Substitutions in a minibinder against phage baseplate assembly protein V

The target is phage baseplate assembly protein V from Cellulosilyticum.

Target sequence: MFGGVLMKQTNILRIGKVSSTNPKAATVKVVFSDMDNMVSHDLPLLFPQGLKNKAYAMPDVGENVVCLFIEQGVGDGFCIGSFYTLSDTPPVTNQDKVHYSFEDGSHVEYDRSKCKLTVHAVGDVQIEGRNITLSGGTIQINGDITLNGSTTLSGNVSLSGSVSCPGYCKC

Starting binder sequence: EPRKVHIKIVEKQGRRYLRAYEELPDGEKVLLDDVDLQDLPPGHKLRGQLTINKQGELRFRPYAVPAN

Predicted structure:
């Protein structure tokens, strides 16, 4: 100790915009327009889990963020999350929905008023696992379909168009 | 090469703040601290300690010491 008392930083909560990102470190630098456009050091992003289960979501440059700093300086802190404004608006405005929207228009949503889960991808969807089960009153698959491996169909089967069997075909 | 640290007094609405920042070679200003001078105890003066952490980042740590 230097024979004195350490002084607390007066504003541990600060609002700014992301000025740069480091995806490898999961850190950001934040610019504070109310402080002569000074920037932070690299700040770690706050995630709900980070050891065994891990979360990863980088904000973009220009995103409105809140920072929380540890007492004794602005350099020790976290970027704790983003927020919406009148100009940066939420993707939905419905209390019954949990929703994650992506830049290209893809989204995942649960609407509790309709009991409806939606997965919408503009690009590709990939589902992999040791076992996959689809159950429902109706299942509709549109497009070109390839089934590899043994296939069992029970119940009535109706096929339109051409049917080709390189092996045995019993009718 | 040499790191530039600036310490200045900023006044807002009758309150004075000590603001410390590092100026990078490209002119960018990295905020180190912002201390409300109303929190300085009577009979004390403000001192600052500069340190460099393992990542090479400057840290400014203000503390109050008796004036004599």
């Amino acid at each position: 100790m230097f024979g004195g008392v350490l002084m607390k930083q007066t504003n541990i909560l600060r609002i700014g915009k992301v000025s740069s990102t480091n995806p490898k470190a999961a850190t950001v630098k934040v610019v504070f327009s109310d402080m002569d456009n000074m920037v932070s050091h690299d700040l770690p992003l706050l995630f709900p889990q980070g050891l065994k289960n891990k979360a990863y979501a980088m904000p973009d440059v220009g995103e409105n963020v809140v920072c929380l700093f540890i007492e004794q300086g602005v350099g020790d802190g976290f970027c704790i999350g983003s927020f919406y404004t009148l100009s940066d608006t939420p993707p939905v405005t419905n209390q019954d929905k949990v929703h994650y929207s992506f830049e290209d228009g893809s989204h995942v949503e649960y609407d509790r008023s309709k009991c409806k889960l939606t997965v919408h991808a503009v690009g590709d969807v990939q589902i992999e696992g040791r076992n996959i089960t689809l159950s429902g009153g109706t299942i509709q698959i549109n497009g070109d379909i390839t089934l590899n491996g043994s296939t069992t169909l029970s119940g009535n089967v109706s096929l339109s168009g051409s049917v080709s069997c390189p092996g045995y075909c019993k009718c | 090469e040499p790191r530039k640290v600036h310490i200045k007094i900023v006044e807002k609405q009758g309150r004075r703040y000590l603001r410390a920042y590092e100026e990078l070679p490209d002119g960018e200003k990295v905020l180190l601290d912002d201390v409300d001078l109303q929190d300085l105890p009577p009979g004390h003066k403000l001192r600052g300690q500069l340190t460099i952490n393992k990542q090479g980042e400057l840290r400014f740590r203000p503390y109050a010491v008796p004036a004599n």

All structures and binding effects described here are computed, not measured.

Provided Leu32→Ile and Leu46→Asn are present, the binder's hold on the target is predicted to loosen. In the starting design, Leu32 on strand 3 makes a backbone hydrogen bond with target Val74, and Leu46 on strand 4 rests against target Met7. The mutant cannot be placed reliably on the target. A polar asparagine may suit methionine poorly, but either substitution could be responsible, and neither is kept.

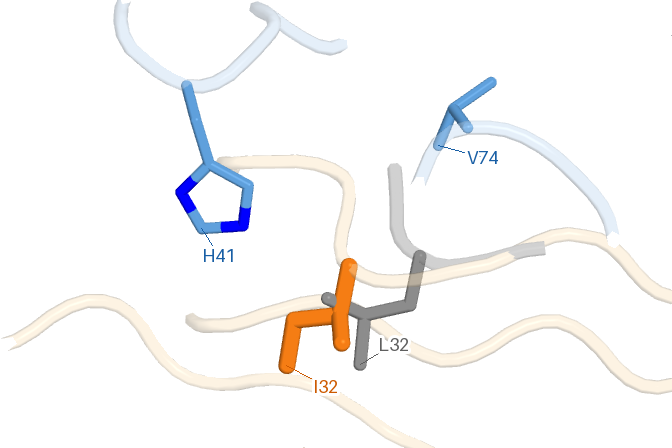
Leu32→Ile, with the old side chain in gray, the new one in orange and target His41 and Val74 in blue. Dashes in these pictures mark polar contacts in a single prediction; a bond that most other predictions lack is treated as absent in the text.

Predicted binding after Val30→Tyr and Leu31→Glu is worse than that of the starting design. On strand 3, Val30 touches target His41, while Leu31 sits among target Met35, Met38 and Val74 and pairs its backbone with target Val39. A charge among these nonpolar residues is plausibly costly, although the mutant has no dependable pose to confirm it. Both substitutions are dropped.

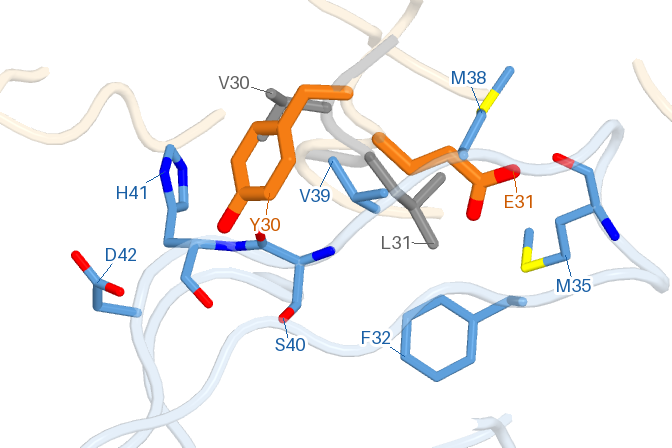
Val30→Tyr and Leu31→Glu, overlaid on the earlier design's pose, near target Met35, Met38, Val39 and His41.

Arg59→His with Arg61→Met, on binder strand 5, has a roughly neutral influence on modelled binding. Arg59 hydrogen-bonds to target His41 and the Gly75 backbone and forms a salt bridge with target Asp76, whereas His59 only lies against Gly75 and Asp76. New contacts may compensate: Met61 reaches target Leu6, and binder Lys8 forms a salt bridge with target Asp36. The starting design stays.

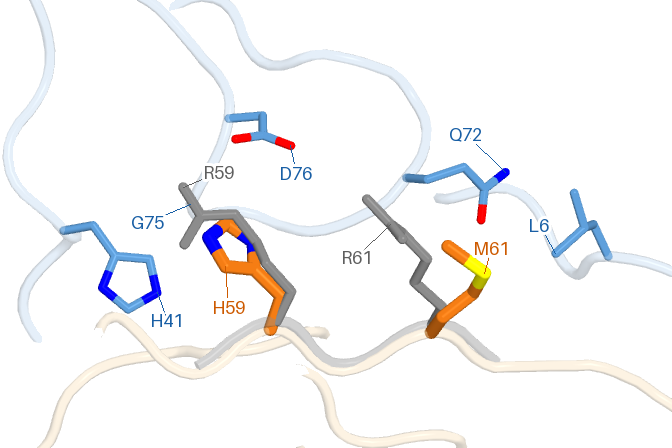
Arg59→His and Arg61→Met with target Leu6, His41, Gly75 and Asp76.

With Arg59→His and Phe60→Leu, the binder is expected to grip the target about as well as before. His59 again trades arginine's polar bonds for simple contact with target Gly75 and Asp76. Next to it, Phe60 only grazes target Gln72, and Leu60 is just as marginal at target Gly73. The pair is not carried forward.

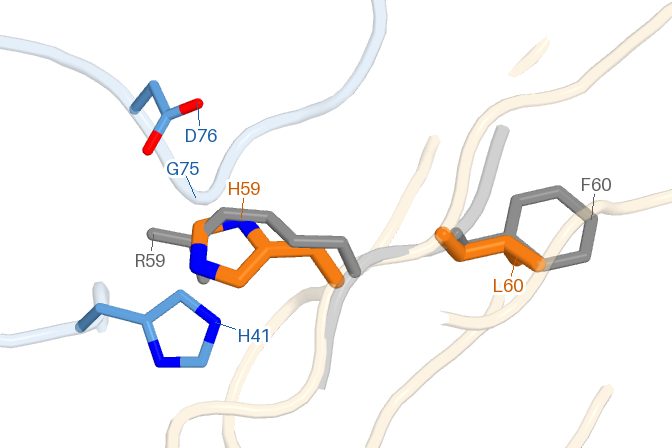
Arg59→His and Phe60→Leu beside target His41, Gly75 and Asp76.

Once Asp33→Gln and Ile52→Leu are in place, the binder's predicted hold tightens. On strand 3, Asp33 hydrogen-bonds to target Gln9, while the longer, neutral Gln33 reaches the backbone of target Gln72. Position 52, on strand 4, has no lasting target contact with either side chain. Binder Lys8 gains a salt bridge to target Asp36, and binder Val35 leaves target Met7. The two substitutions cannot be credited separately, and this mutant becomes the best design so far.

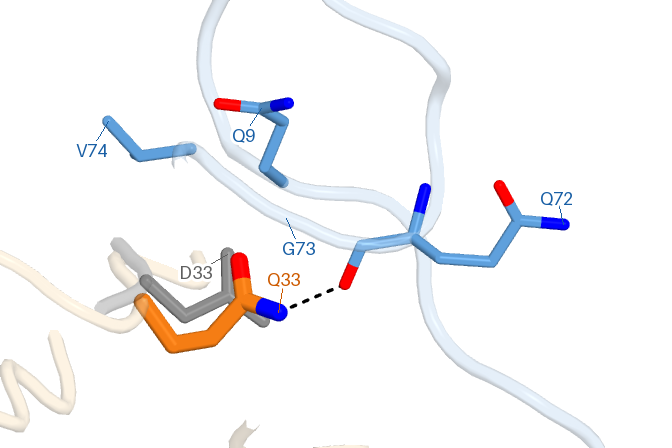
Asp33→Gln with target Gln9, Gln72, Gly73 and Val74.

Computed binding after Tyr21→Val and Leu31→Met is far worse than that of the best design so far. Tyr21, on strand 2, and Leu31 both lean on target Met38, and Leu31 also meets target Phe32, Met35 and Val74. Shrinking one side chain and reshaping the other may spoil their shared fit, but the mutant's placement is too uncertain to tell. Both are discarded.

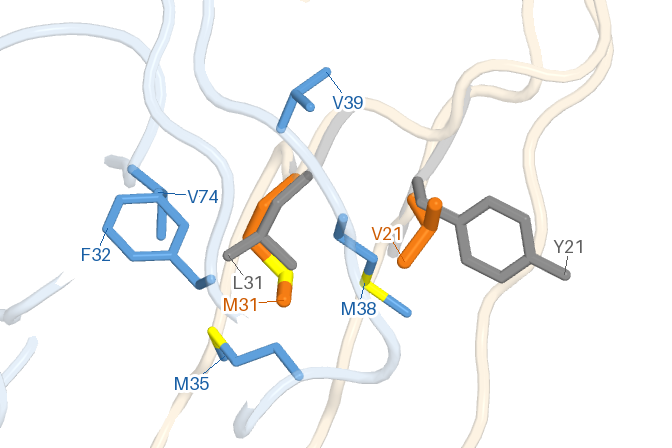
Tyr21→Val and Leu31→Met near target Phe32, Met35, Met38 and Val74.

Glu57→Asn with Tyr63→Met, on binder strand 5, is predicted to disfavor binding. Asn57 still touches target His41 and removes a negative charge close to target Asp42, which might have been expected to help. Tyr63 covers target Met1, Gly4 and Leu6, while Met63 exchanges Met1 for Val5. Binder Tyr17 and Asp34 lose target Thr10, which may outweigh gains elsewhere, such as a hydrogen bond from binder Asn53 to target Asp76. The mutant is set aside.

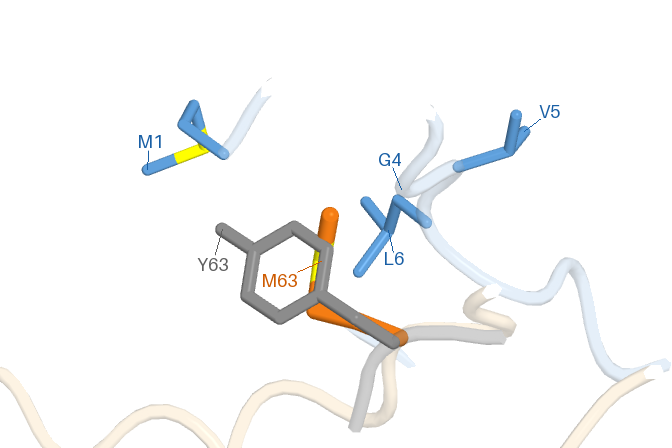
Tyr63→Met with target Met1, Gly4, Val5 and Leu6.

With Arg19→Met on strand 2, the binder's modelled grip is worse. Both side chains lie against target Met35 and Met38, and the mutant even adds a salt bridge from binder Asp34 to target Arg14, so the contacts do not explain the decline. Arginine's charge may complement nearby target Asp34 and Asp36. Arg19 stays.

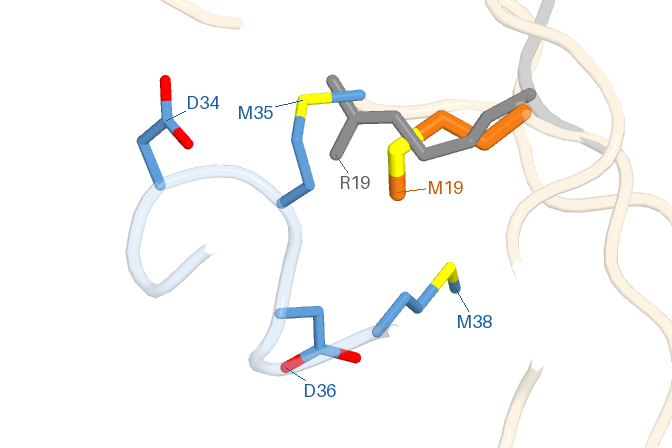
Arg19→Met near target Asp34, Met35, Asp36 and Met38.

When Tyr63→Met and Ala64→Trp are present, the binder's hold is expected to loosen sharply. These strand 5 positions line the target's N-terminal segment, where Ala64 pairs its backbone with target Val5 and touches target Met7. No trustworthy pose emerges for the mutant. Losing the tyrosine ring, adding a bulky indole, or both may disturb this pairing, and neither substitution is retained.

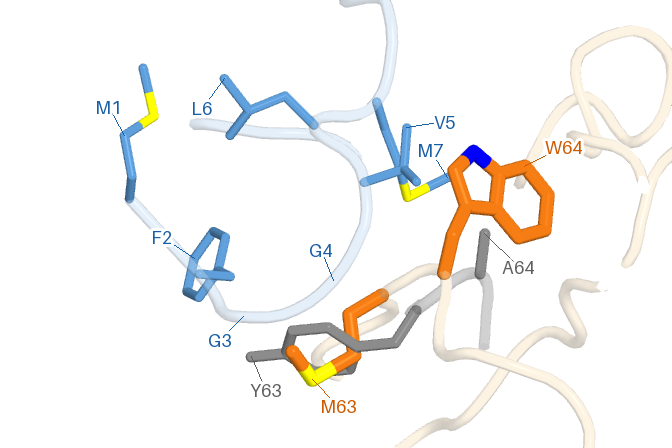
Tyr63→Met and Ala64→Trp along target residues Met1 to Met7.

Binding after Phe60→Tyr and Ala64→Arg is predicted to be worse than that of the best design so far. Locally little changes: Tyr60 still skims target Gln72, and Arg64 keeps alanine's contacts while also resting on target Val5. The cost may lie farther away, where binder Lys8 loses its salt bridge, and binder Tyr17 and the Asp34 backbone release target Thr10. Both substitutions are dropped.

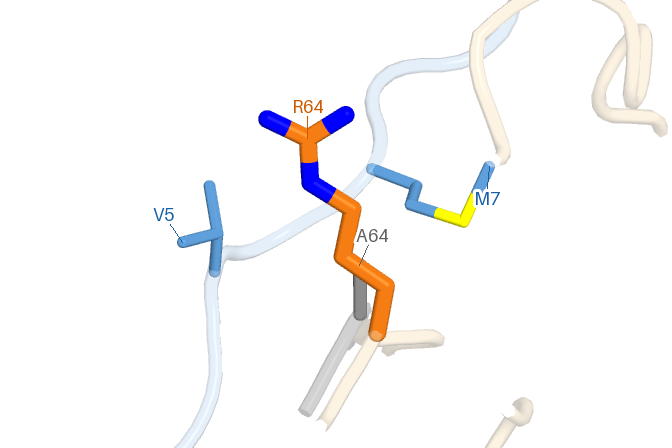
Ala64→Arg beside target Val5 and Met7.

Phe60→Leu alone, at the fringe of the binding region, disfavors computed binding. Either side chain only brushes target Gln72, but binder Tyr17 and Asp34 again lose contacts with target Thr10, suggesting an indirect effect. The same substitution was tolerated alongside Arg59→His in the starting design, so its cost seems to depend on context. Phe60 is retained.

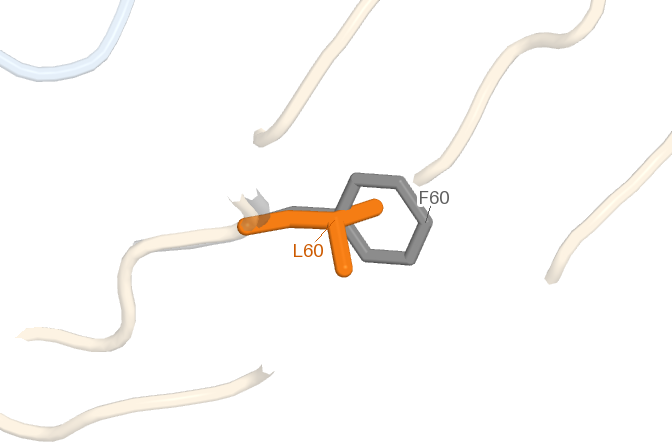
Phe60→Leu, with no target residue close enough to draw.

With His44→Tyr and Pro62→Ala, the binder is predicted to grip the target better. Position 44, on strand 4, has no persistent target contact before or after. On strand 5, Ala62 preserves proline's packing and backbone hydrogen bond with target Met7. Binder Val35 regains target Met7 and the binder's Leu58 backbone bonds to target His41, while the Lys8 salt bridge and Tyr63's contact with target Met1 disappear. Removing proline may let the strand settle, though nothing isolates that effect. Both substitutions join the best design so far.

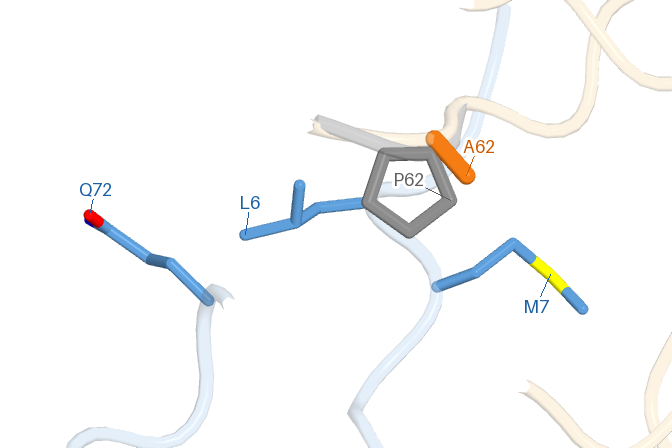
Pro62→Ala with target Leu6, Met7 and Gln72.

Provided Leu31→Glu is present, the binder's modelled hold loosens greatly. Leucine fits against target Met35, Met38 and Val74, whereas the glutamate mutant finds no convincing position on the target. This time the substitution stands alone, supporting the inference that this nonpolar patch cannot accommodate a carboxylate. Leu31 stays.

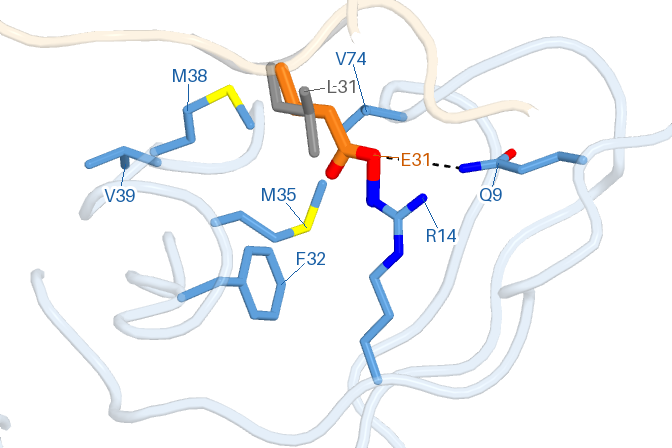
Leu31→Glu among target Arg14, Phe32, Met35, Met38 and Val74.

Expected binding after Asp39→Phe and Tyr63→Trp is far worse than that of the best design so far. Binder position 39, in a loop, hardly reaches target Met7 with either residue. Tyr63 contacts target Phe2, Val5 and Leu6, while Trp63 meets Met1 and Leu6, and binder Tyr17 leaves target Thr10. The larger ring may fit the N-terminal segment poorly, although a hydrophobic residue in the loop could also contribute. Neither is kept.

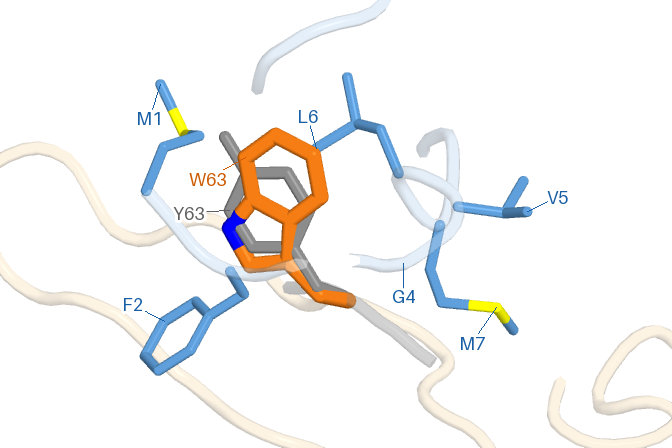
Tyr63→Trp near target Met1, Phe2, Val5 and Leu6.

Gln38→Asn, within a binder loop, is predicted to favor binding. Neither amide makes a stable contact with the target, and some packing is actually lost, between binder Gln33 and target Gln9 and from binder Val35 and Ala62 to target Met7. The contacts therefore leave the gain unexplained, though asparagine may better suit the loop's shape. This mutant becomes the best design so far.

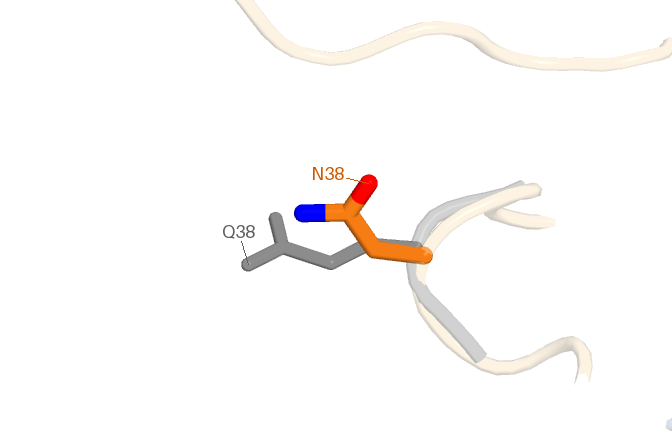
Gln38→Asn, with no target residue near enough to show.

With Leu31→Val, the binder's computed grip is much worse. Val31 still touches target Met35, Met38 and Val74 and pairs with target Val39, but neighboring binder Leu32 loses its backbone hydrogen bond with target Val74. The shorter, beta-branched side chain probably fills the site less well and shifts the strand, so hydrophobicity alone appears insufficient. The substitution is dropped.

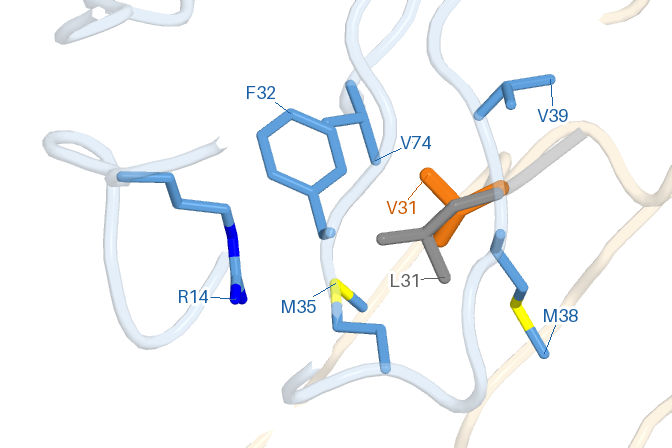
Leu31→Val among target Met35, Met38, Val39 and Val74.

Once Lys29→Phe and Glu57→Tyr are in place, the binder's predicted hold loosens greatly. On strand 3, Phe29 keeps the backbone bond with target Val39 but loses lysine's contact with target Met38. Tyr57 stays against target His41 and replaces a like-charge pairing with a hydrogen bond to target Asp42. However, binder Arg59 loses its bond to target His41 and its packing against target Gly75. These losses may outweigh the gains, and neither substitution is carried forward.

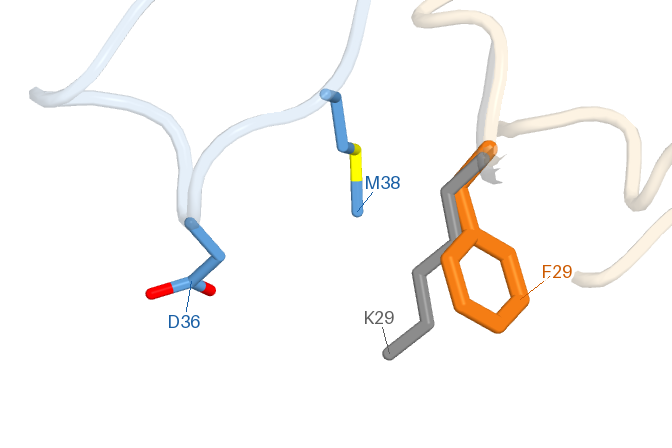
Lys29→Phe beside target Asp36 and Met38.

The best design overall carries Asp33→Gln, Gln38→Asn, His44→Tyr, Ile52→Leu and Pro62→Ala. It is predicted to bind far better than the starting design, with a confidently modelled interface.

Final binder sequence: EPRKVHIKIVEKQGRRYLRAYEELPDGEKVLLQDVDLNDLPPGYKLRGQLTLNKQGELRFRAYAVPAN

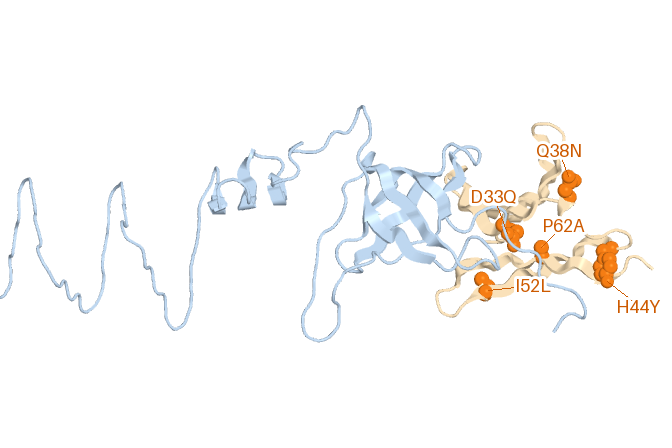
The final complex, with the target in pale blue, the binder in pale orange and side chains that differ from the start as orange spheres.

The predictions favor a binder that pairs its backbone with the target: binder positions 29 and 31 with target Val39, 32 with Val74, 34 with Thr10, 62 with Met7 and 64 with Val5. The clearest side-chain preference is leucine at binder position 31, against target Met35, Met38 and Val74. Arginine is preferred to methionine at 19, and binder Tyr21 and Lys29 complete the cover over target Met38. Binder Tyr63 and a small Ala64 appear to suit the target's N-terminal segment, although they were changed only in pairs. Binder Arg59 supplies polar contacts to target His41 and Asp76, yet histidine is tolerated there in the pairs tried.

The predictions also favor binder Asn38, Gln33 together with Leu52, and Ala62 together with Tyr44, so positions away from the interface deserve attention. They argue against glutamate or valine at 31, against replacing Tyr63, and against leucine alone at 60. Losing contact with target Thr10 is a recurring warning sign, and added contacts by themselves do not ensure better predicted binding.